The starting design is an antibody Fv that sits against the strands and loops of large ribosomal subunit protein bL25 from aphid secondary symbionts.

Target: MITINATVRDVKDQVKGASRRLRAKNKFPAVVYGGTEQAISIVLEQDVITNLESKPGFYGEPLTLMIDDKANNVKVQAVQRHPFKPKFTHIDFMRVYTQ

Starting design: VH: QVQLVQSGAEVKKPGASVKVSCKASGYTFTDYFINWVRQAPGQGLEWMGDIHPRTGFHQYDKKFQGRVTMTRDTSISTAYMELSRLRSDDTAVYYCARIEINAINTGGFDVWGQGTTVTVSS VL: DIQMTQSPSFLSASVGDRVTITCRASQGISIILAWYQQKPEKAPKRLIYAADSLDSGVPSRFSGSGSGTEFTLTISSLQPEDFATYYCQQVIYLPQTFGQGTKLEIK

Here is the predicted structure of the unmutated complex.
């Protein structure tokens, strides 16, 4: 089972131009939604996700997303990619619940 | 300039349906959740639901489940809210409002439509 | 559902007064709270996000504070254009919910 470490996107980093600055630091934004809680915006590391994408089960299966040391069961719902480079620009995660 | 422009006022009879549109301009439509909020005359604000503009994922308040449908058309940057089986207590101003997907942690909605008055009367 | 309770529901004040409006959540919502101003026949306008952060273009006389279950909106020196209805909103739990509103009128 795949585990991804993520940080909650700082409120100050959600202003105009902030997503471009993240991508310049080899990071990119993602969002987690579904279930009974509101969506939450997070930050992922480009190299880490690129490596994990190559592993079986990254797509179509539940994975563990660690946000501020809390485990979240999610599935990859959508991926946005750079048109020319092998890089992600954004990922959507859907919360999944065992039961 | 960033704006959400809603369709015009509607007068409906009980049992009918209404579909309100919300056209976005001045920003990238697919970067923002669209939320629908209503306000009955002299009353407070009531959240109805939201829709993810890119994936179409939606969430409704339980009280509207089964009567409300939220959709969008990304090719014309427009969101829709349809409410069926209208009752007199559905008389309200209906607002669309946005929040950036990657700024959702800020809370609340930064831009609102002008509102659409829906009057349900026999 | 999370109940948001504002107090007072109605407030009468004079230009130049310092005004404080409170908002209490029925359970903890961290700092994920917004404040809105609504004038008659207008859409709400967000003033404050994340409990204490001022939206662009909002006068510095507005400020917010709080976390968890108790939040305040303060207007340090009331101006004529500040007479309106004010709402708080929690967005961390679904359904999202608003306070019942505080109508601020001129004395």
């Amino acid at each position: 089972m795949i585990t991804i470490n993520a940080t909650v996107r700082d409120v100050k980093d959600q202003v105009k131009g902030a997503s471009r600055r993240l991508r310049a630091k080899n990071k990119f934004p993602a969002v987690v939604y579904g279930g009974t809680e509101q969506a939450i915006s997070i930050v992922l590391e480009q190299d880490v996700i690129t490596n994990l994408e190559s592993k079986p089960g990254f797509y179509g299966e539940p994975l563990t997303l660690m946000i501020d040391d809390k485990a979240n069961n999610v599935k990859v719902q959508a991926v946005q990619r750079h048109p020319f480079k092998p890089k992600f620009t954004h990922i959507d995660f859907m919360r999944v619940y065992t039961q | 300039q960033v704006q959400l422009v809603q369709s015009g006022a509607e007068v409906k009879k009980p049992g009918a349906s209404v579909k309100v549109s919300c056209k976005a301009s001045g920003y990238t439509f697919t970067d923002y959740f669209i939320n629908w909020v209503r306000q009955a005359p002299g009353q407070g604000l009531e959240w109805m639901g939201d829709i993810h503009p890119r994936t179409g994922f939606h969430q409704y308040d339980k009280k509207f489940q089964g009567r409300v449908t939220m959709t969008r058309d990304t090719s014309i940057s427009t969101a829709y809210m349809e409410l069926s089986r209208l009752r007199s207590d559905d008389t309200a101003v209906y607002y669309c409002a946005r929040i950036e997907i990657n700024a959702i942690n800020t809370g609340g909605f930064d831009v609102w439509g002008q509102g659409t008055t829906v009057t349900v009367s026999s | 559902d999370i109940q948001m309770t504002q107090s007072p529901s109605f407030l009468s004040a004079s230009v130049g007064d310092r005004v404080t409006i409170t908002c209490r959540a029925s359970q903890g919502i961290s700092i994920i709270l917004a404040w809105y101003q609504q004038k008659p026949e207008k859409a709400p306008k967000r003033l404050i996000y994340a409990a204490d952060s001022l939206d662009s273009g909002v006068p510095s006389r507005f400020s917010g504070s709080g976390s968890g279950t108790e939040f305040t909106l303060t207007i340090s020196s009331l101006q004529p254009e500040d007479f309106a209805t004010y709402y708080c909103q929690q967005v961390i739990y679904l359904p999202q919910t608003f306070g019942q509103g505080t109508k601020l009128e001129i004395k």

Binder residues are marked VH or VL and numbered sequentially along each chain. CDR-H3 lies against target Q14 and Q38 to S41, CDR-H2 meets target Y33 and D92, and CDR-L3 follows the target loop from T36 to Q38. All structures and effects described here come from computational prediction, not measurement.

## Round 1

What does VL A50L do?

Result: The design is far less likely to bind, by the model. VL A50 rests against target V11, and with leucine no reliable pose emerges, perhaps because the larger side chain lacks room.

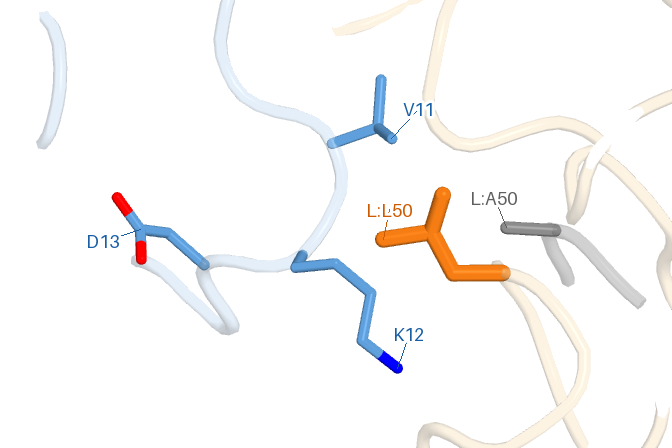
VL A50L, with the old side chain gray, the new one orange, and target V11, K12 and D13 blue. In every panel, a dashed line is a polar contact in that particular model; the text counts only contacts that most of the models share.

## Round 2

How does VH T55V/N102E fare?

Result: The modelled interface improves, making this the template, the design on which further changes are made. VH E102 trades asparagine's hydrogen bond to target H90 for one to S19, a backbone bond to R9 and a salt bridge with R23. VH 55 stays marginal, and two backbone hydrogen bonds disappear elsewhere. Charge pairing plausibly helps, though neither change is tested alone.

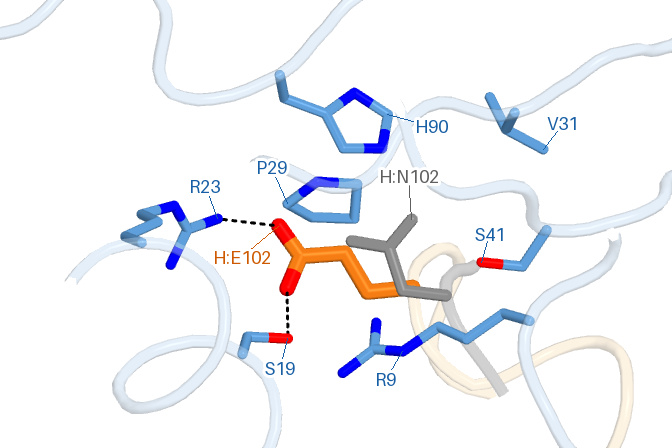
VH N102E among target R9, S19, R23 and H90.

## Round 3

What follows from VH Q59T with VL L94S/Q96S?

Result: The modelled interface deteriorates sharply, leaving no dependable pose. In the template, VL L94 lies against target T36 to Q38, while both glutamines only graze the target. Losing leucine's packing may matter, but the effects cannot be separated.

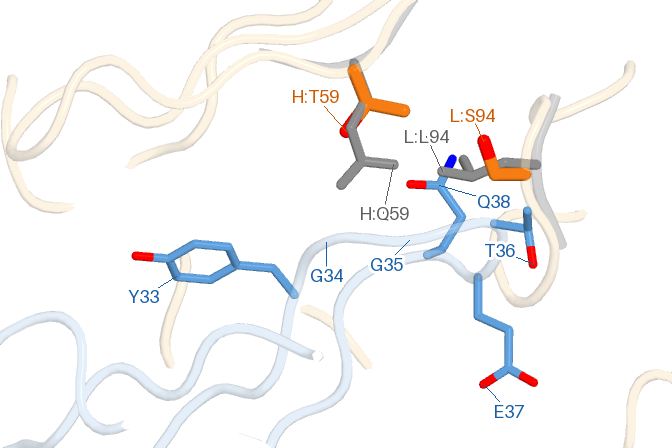
VL L94S and VH Q59T beside target Y33 to Q38.

## Round 4

How does VL D52I/Q96I compare with the template?

Result: The pair is predicted to weaken binding. Uncharged isoleucine cannot keep the salt bridge from VL D52 to target K12, a plausible cause. VL 96 only brushes target Q38 either way.

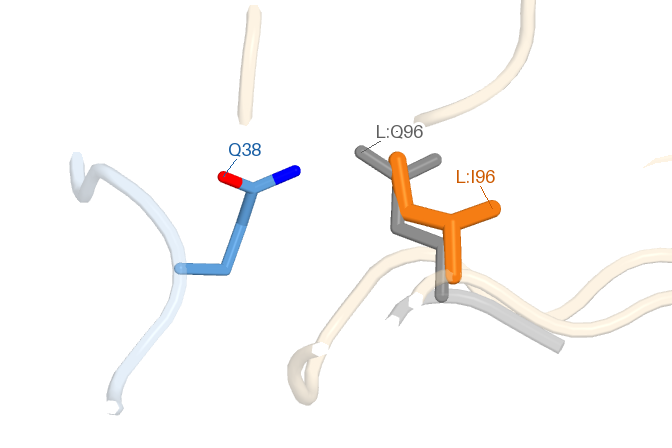
VL Q96I near target Q38.

## Round 5

What happens with VH F57Q/N105M and VL L94R?

Result: Binding becomes much less likely, by the model, which finds no convincing placement. Three contact points change at once: VH F57 against target Y33 and M94, VH N105 hydrogen-bonded to the backbone of target R9 and S41, and VL L94 against target T36 to Q38. None can be blamed alone.

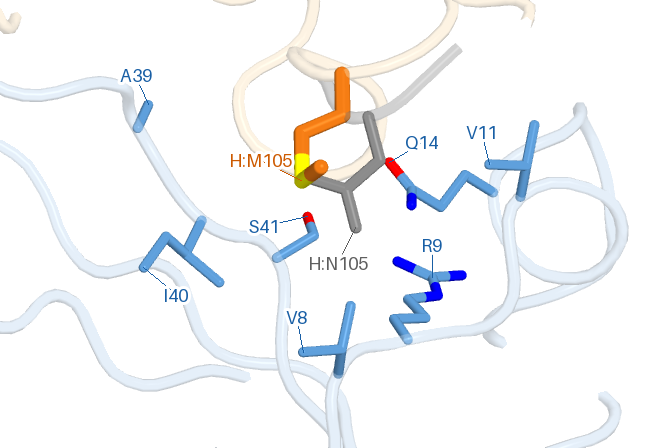
VH N105M among target R9, Q14 and S41.

## Round 6

What is the effect of VL V91T?

Result: The modelled interaction gets stronger, and the change joins the template. Both residues hydrogen-bond to target Q38 through their backbone, so the contacts do not explain the gain. Threonine, similar in shape but polar, may suit these surroundings better.

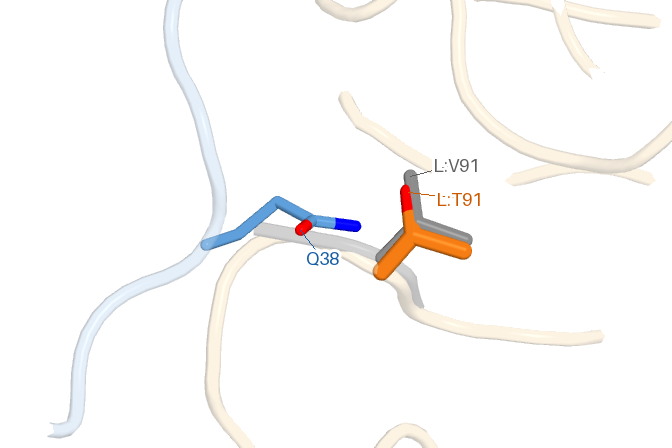
VL V91T beside target Q38.

## Round 7

How does the design respond to VL S53N/L94V?

Result: The modelled interface deteriorates. Target K12 loses both its hydrogen bond from VL S53 and its salt bridge with VL D52, and the shorter VL V94 no longer packs against target E37. These losses seem to outweigh gains elsewhere, including a salt bridge from VH R54 to target D92.

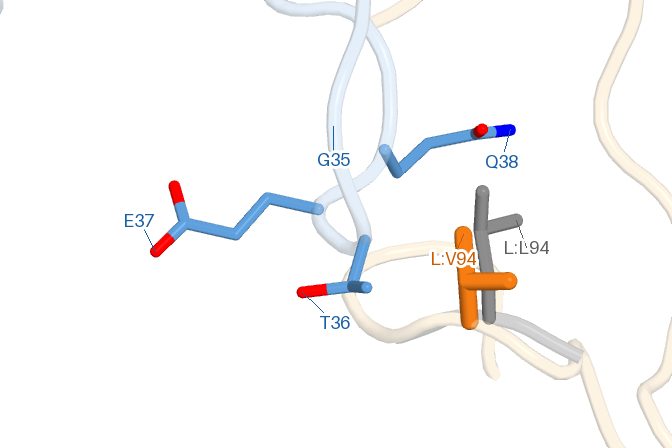
VL L94V along target G35 to Q38.

## Round 8

What does VH F57V do?

Result: It is predicted to strengthen binding and is carried forward. Valine keeps the packing against target Y33 and M94, gives up G34 and adds a backbone hydrogen bond to Y33. VH F33 and VH D50 also engage that tyrosine, suggesting that the smaller side chain lets its neighbours close in.

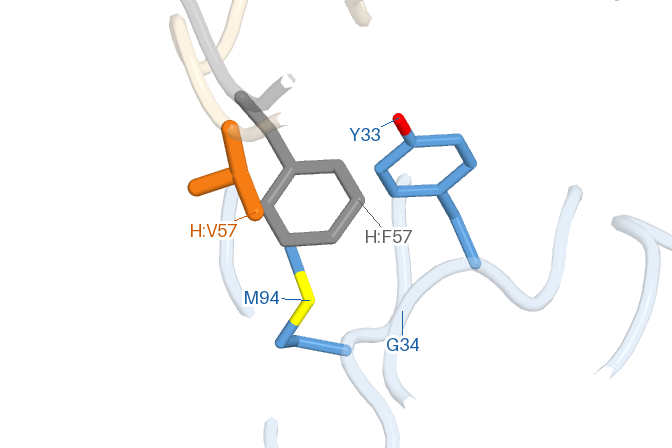
VH F57V with target Y33, G34 and M94.

## Round 9

What comes of pairing VH Q59V with VL L94N?

Result: The modelled interaction gets much weaker. In this template VH Q59 contacts target Y33 and hydrogen-bonds to the backbone of G35 and E37, which short, nonpolar valine cannot reproduce. VL N94 also drops leucine's packing against target E37. Either loss could contribute.

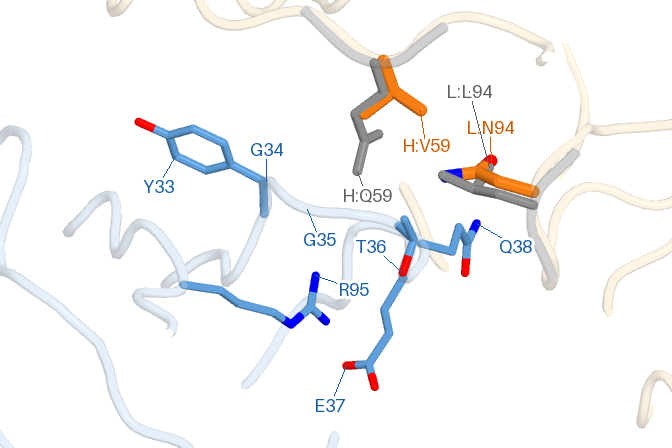
VH Q59V and VL L94N near target Y33 to Q38.

## Round 10

How does VH N105T fare?

Result: The design is less likely to bind, by the model. Threonine bonds to target Q14 but loses asparagine's hydrogen bonds to the backbone of target R9 and S41, and neighbouring VH I104 loses packing. The amide appears to hold this part of CDR-H3 in place.

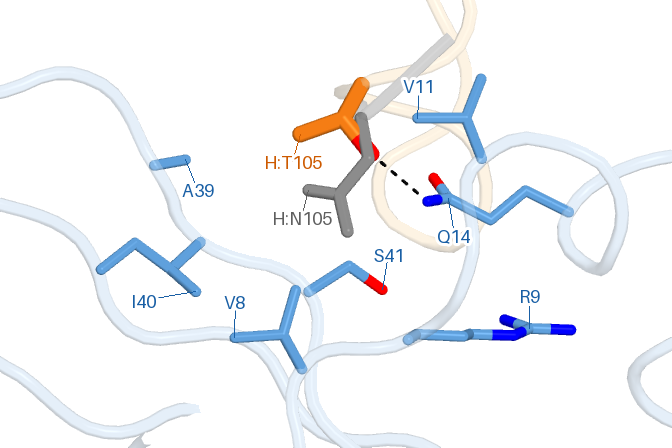
VH N105T beside target R9, Q14 and S41.

## Round 11

What is the effect of VH R54L/N105G?

Result: The modelled interface deteriorates badly. Leucine forfeits arginine's salt bridge with target D92 and hydrogen bond to H90, while glycine keeps only the backbone bond to target Q14. Stripping polar contacts from two loops probably accounts for the drop.

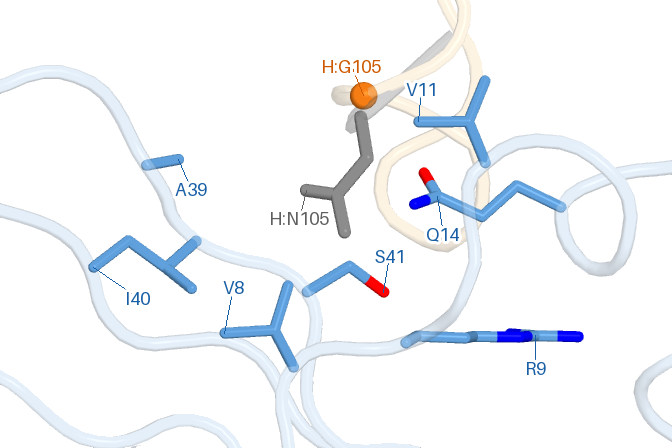
VH N105G near target R9, Q14 and S41.

## Round 12

What happens with VH Q59L/E102Q and VL A50F?

Result: The combination is predicted to weaken binding greatly, and no trustworthy pose remains. It removes the amide that bonds to target G35 and E37, neutralizes the partner of target R23 and adds bulk near target V11. Any of these could be responsible.

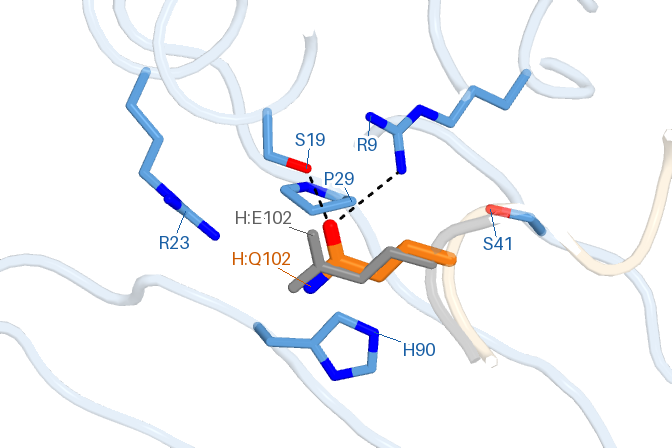
VH E102Q among target S19, R23 and H90.

## Round 13

How does VL L94Y compare with the template?

Result: The modelled interaction gets far weaker. Tyrosine keeps leucine's packing against target E37 and Q38, reaches T36 and adds a hydrogen bond to Q38. The contacts therefore leave the decline unexplained: touching more of the target need not give a better prediction.

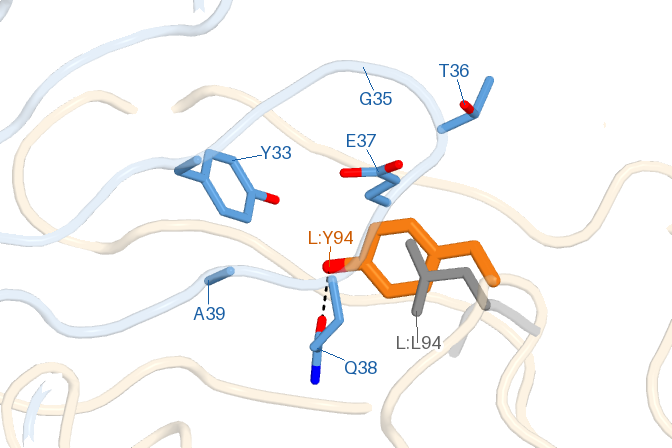
VL L94Y beside target T36, E37 and Q38.

## Round 14

What follows from VL I32F/D52Q?

Result: By the model, this design is much less likely to bind. Phenylalanine only skims target V11, where isoleucine packs, and neutral glutamine loses the salt bridge to target K12. Despite some new contacts elsewhere, VH I104 and VH N105 each lose a hydrogen bond, suggesting that the disturbance reaches CDR-H3.

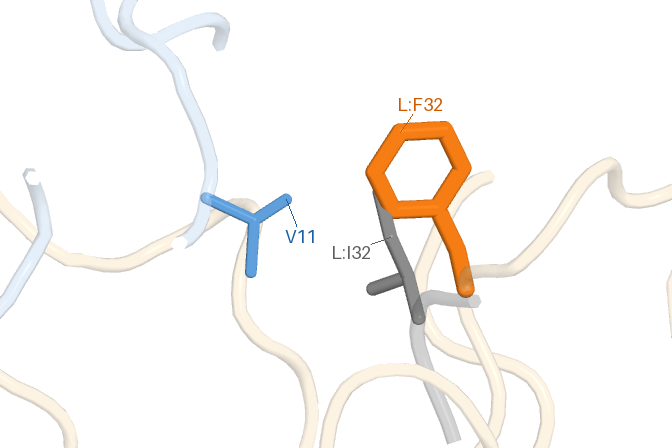
VL I32F next to target V11.

## Round 15

What comes of VH I104V with VL I32Y/I92K?

Result: The modelled interface improves, and all three changes enter the template. VH V104 keeps its backbone bond to target Q14 and its packing against A39 to S41, but lets go of Q38. VL Y32 touches target V11 less than isoleucine does, and VL 92 remains peripheral. New contacts from VH F33, D50 and Q59 around target Y33 hint at better seating, though no single change can be credited.

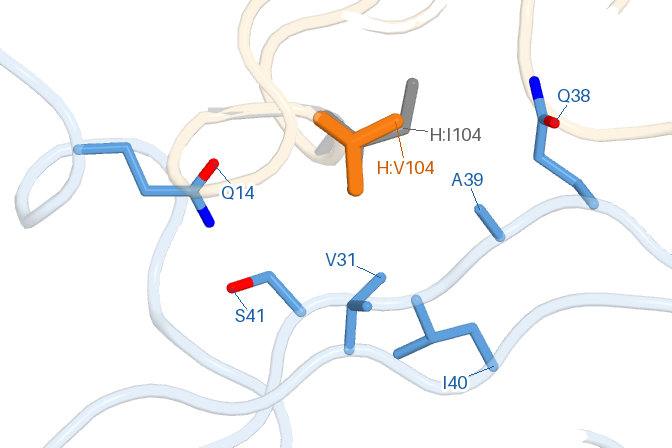
VH I104V with target Q14 and Q38 to S41.

## Round 16

What does VH N105V do?

Result: It is predicted to weaken binding. All of asparagine's hydrogen bonds vanish, and VH V104 loses its packing against target I40 and S41. As with threonine, a short branched side chain seems a poor substitute for the amide.

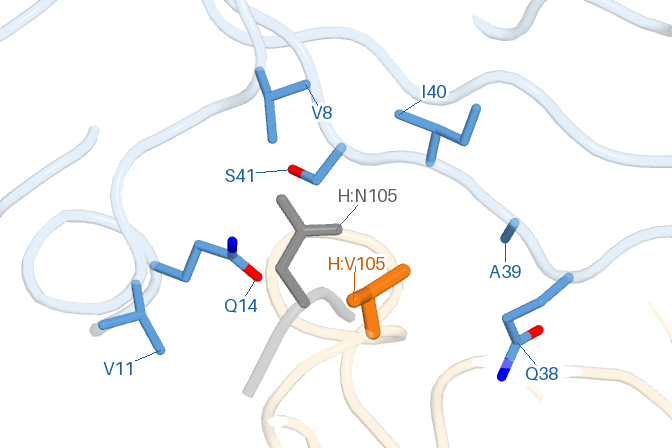
VH N105V near target Q14, I40 and S41.

## The design and its lessons

The best design comes from round 15 and is far more likely to bind than the start, by the model. It carries VH T55V/F57V/N102E/I104V and VL I32Y/V91T/I92K, and its interface is confidently predicted.

Final design: VH: QVQLVQSGAEVKKPGASVKVSCKASGYTFTDYFINWVRQAPGQGLEWMGDIHPRVGVHQYDKKFQGRVTMTRDTSISTAYMELSRLRSDDTAVYYCARIEIEAVNTGGFDVWGQGTTVTVSS VL: DIQMTQSPSFLSASVGDRVTITCRASQGISIYLAWYQQKPEKAPKRLIYAADSLDSGVPSRFSGSGSGTEFTLTISSLQPEDFATYYCQQTKYLPQTFGQGTKLEIK

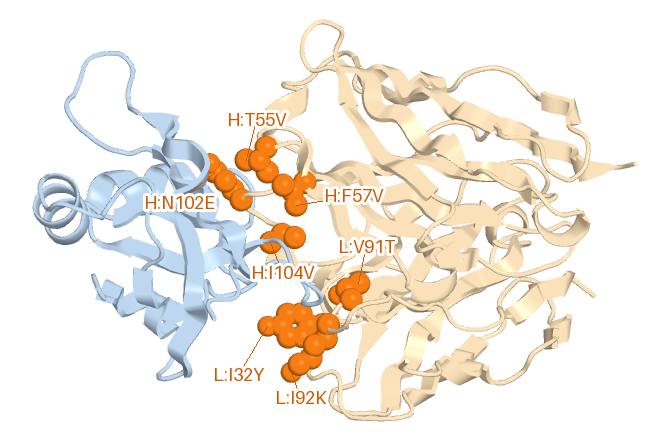
The whole final complex, with the target pale blue, the binder pale orange and side chains that differ from the start as orange spheres.

The predictions favor an interface carried mainly by VH. In CDR-H3, that means asparagine at VH 105 to bond to the target backbone, aliphatic residues at VH 101 and 104, and probably glutamate at VH 102 facing target R23. Around target Y33, they favor valine over phenylalanine at VH 57, with VH Q59 bonding to the adjacent loop and VH H52 and R54 meeting target D92.

On VL, the predictions favor T91 and L94 beside target Q38, and probably an acidic VL 52 near target K12. Single changes argue against leucine at VL 50, tyrosine at VL 94, and threonine or valine at VH 105. Combined changes suggest, less directly, that a design should avoid giving up its charge pairs or the amide of VH Q59.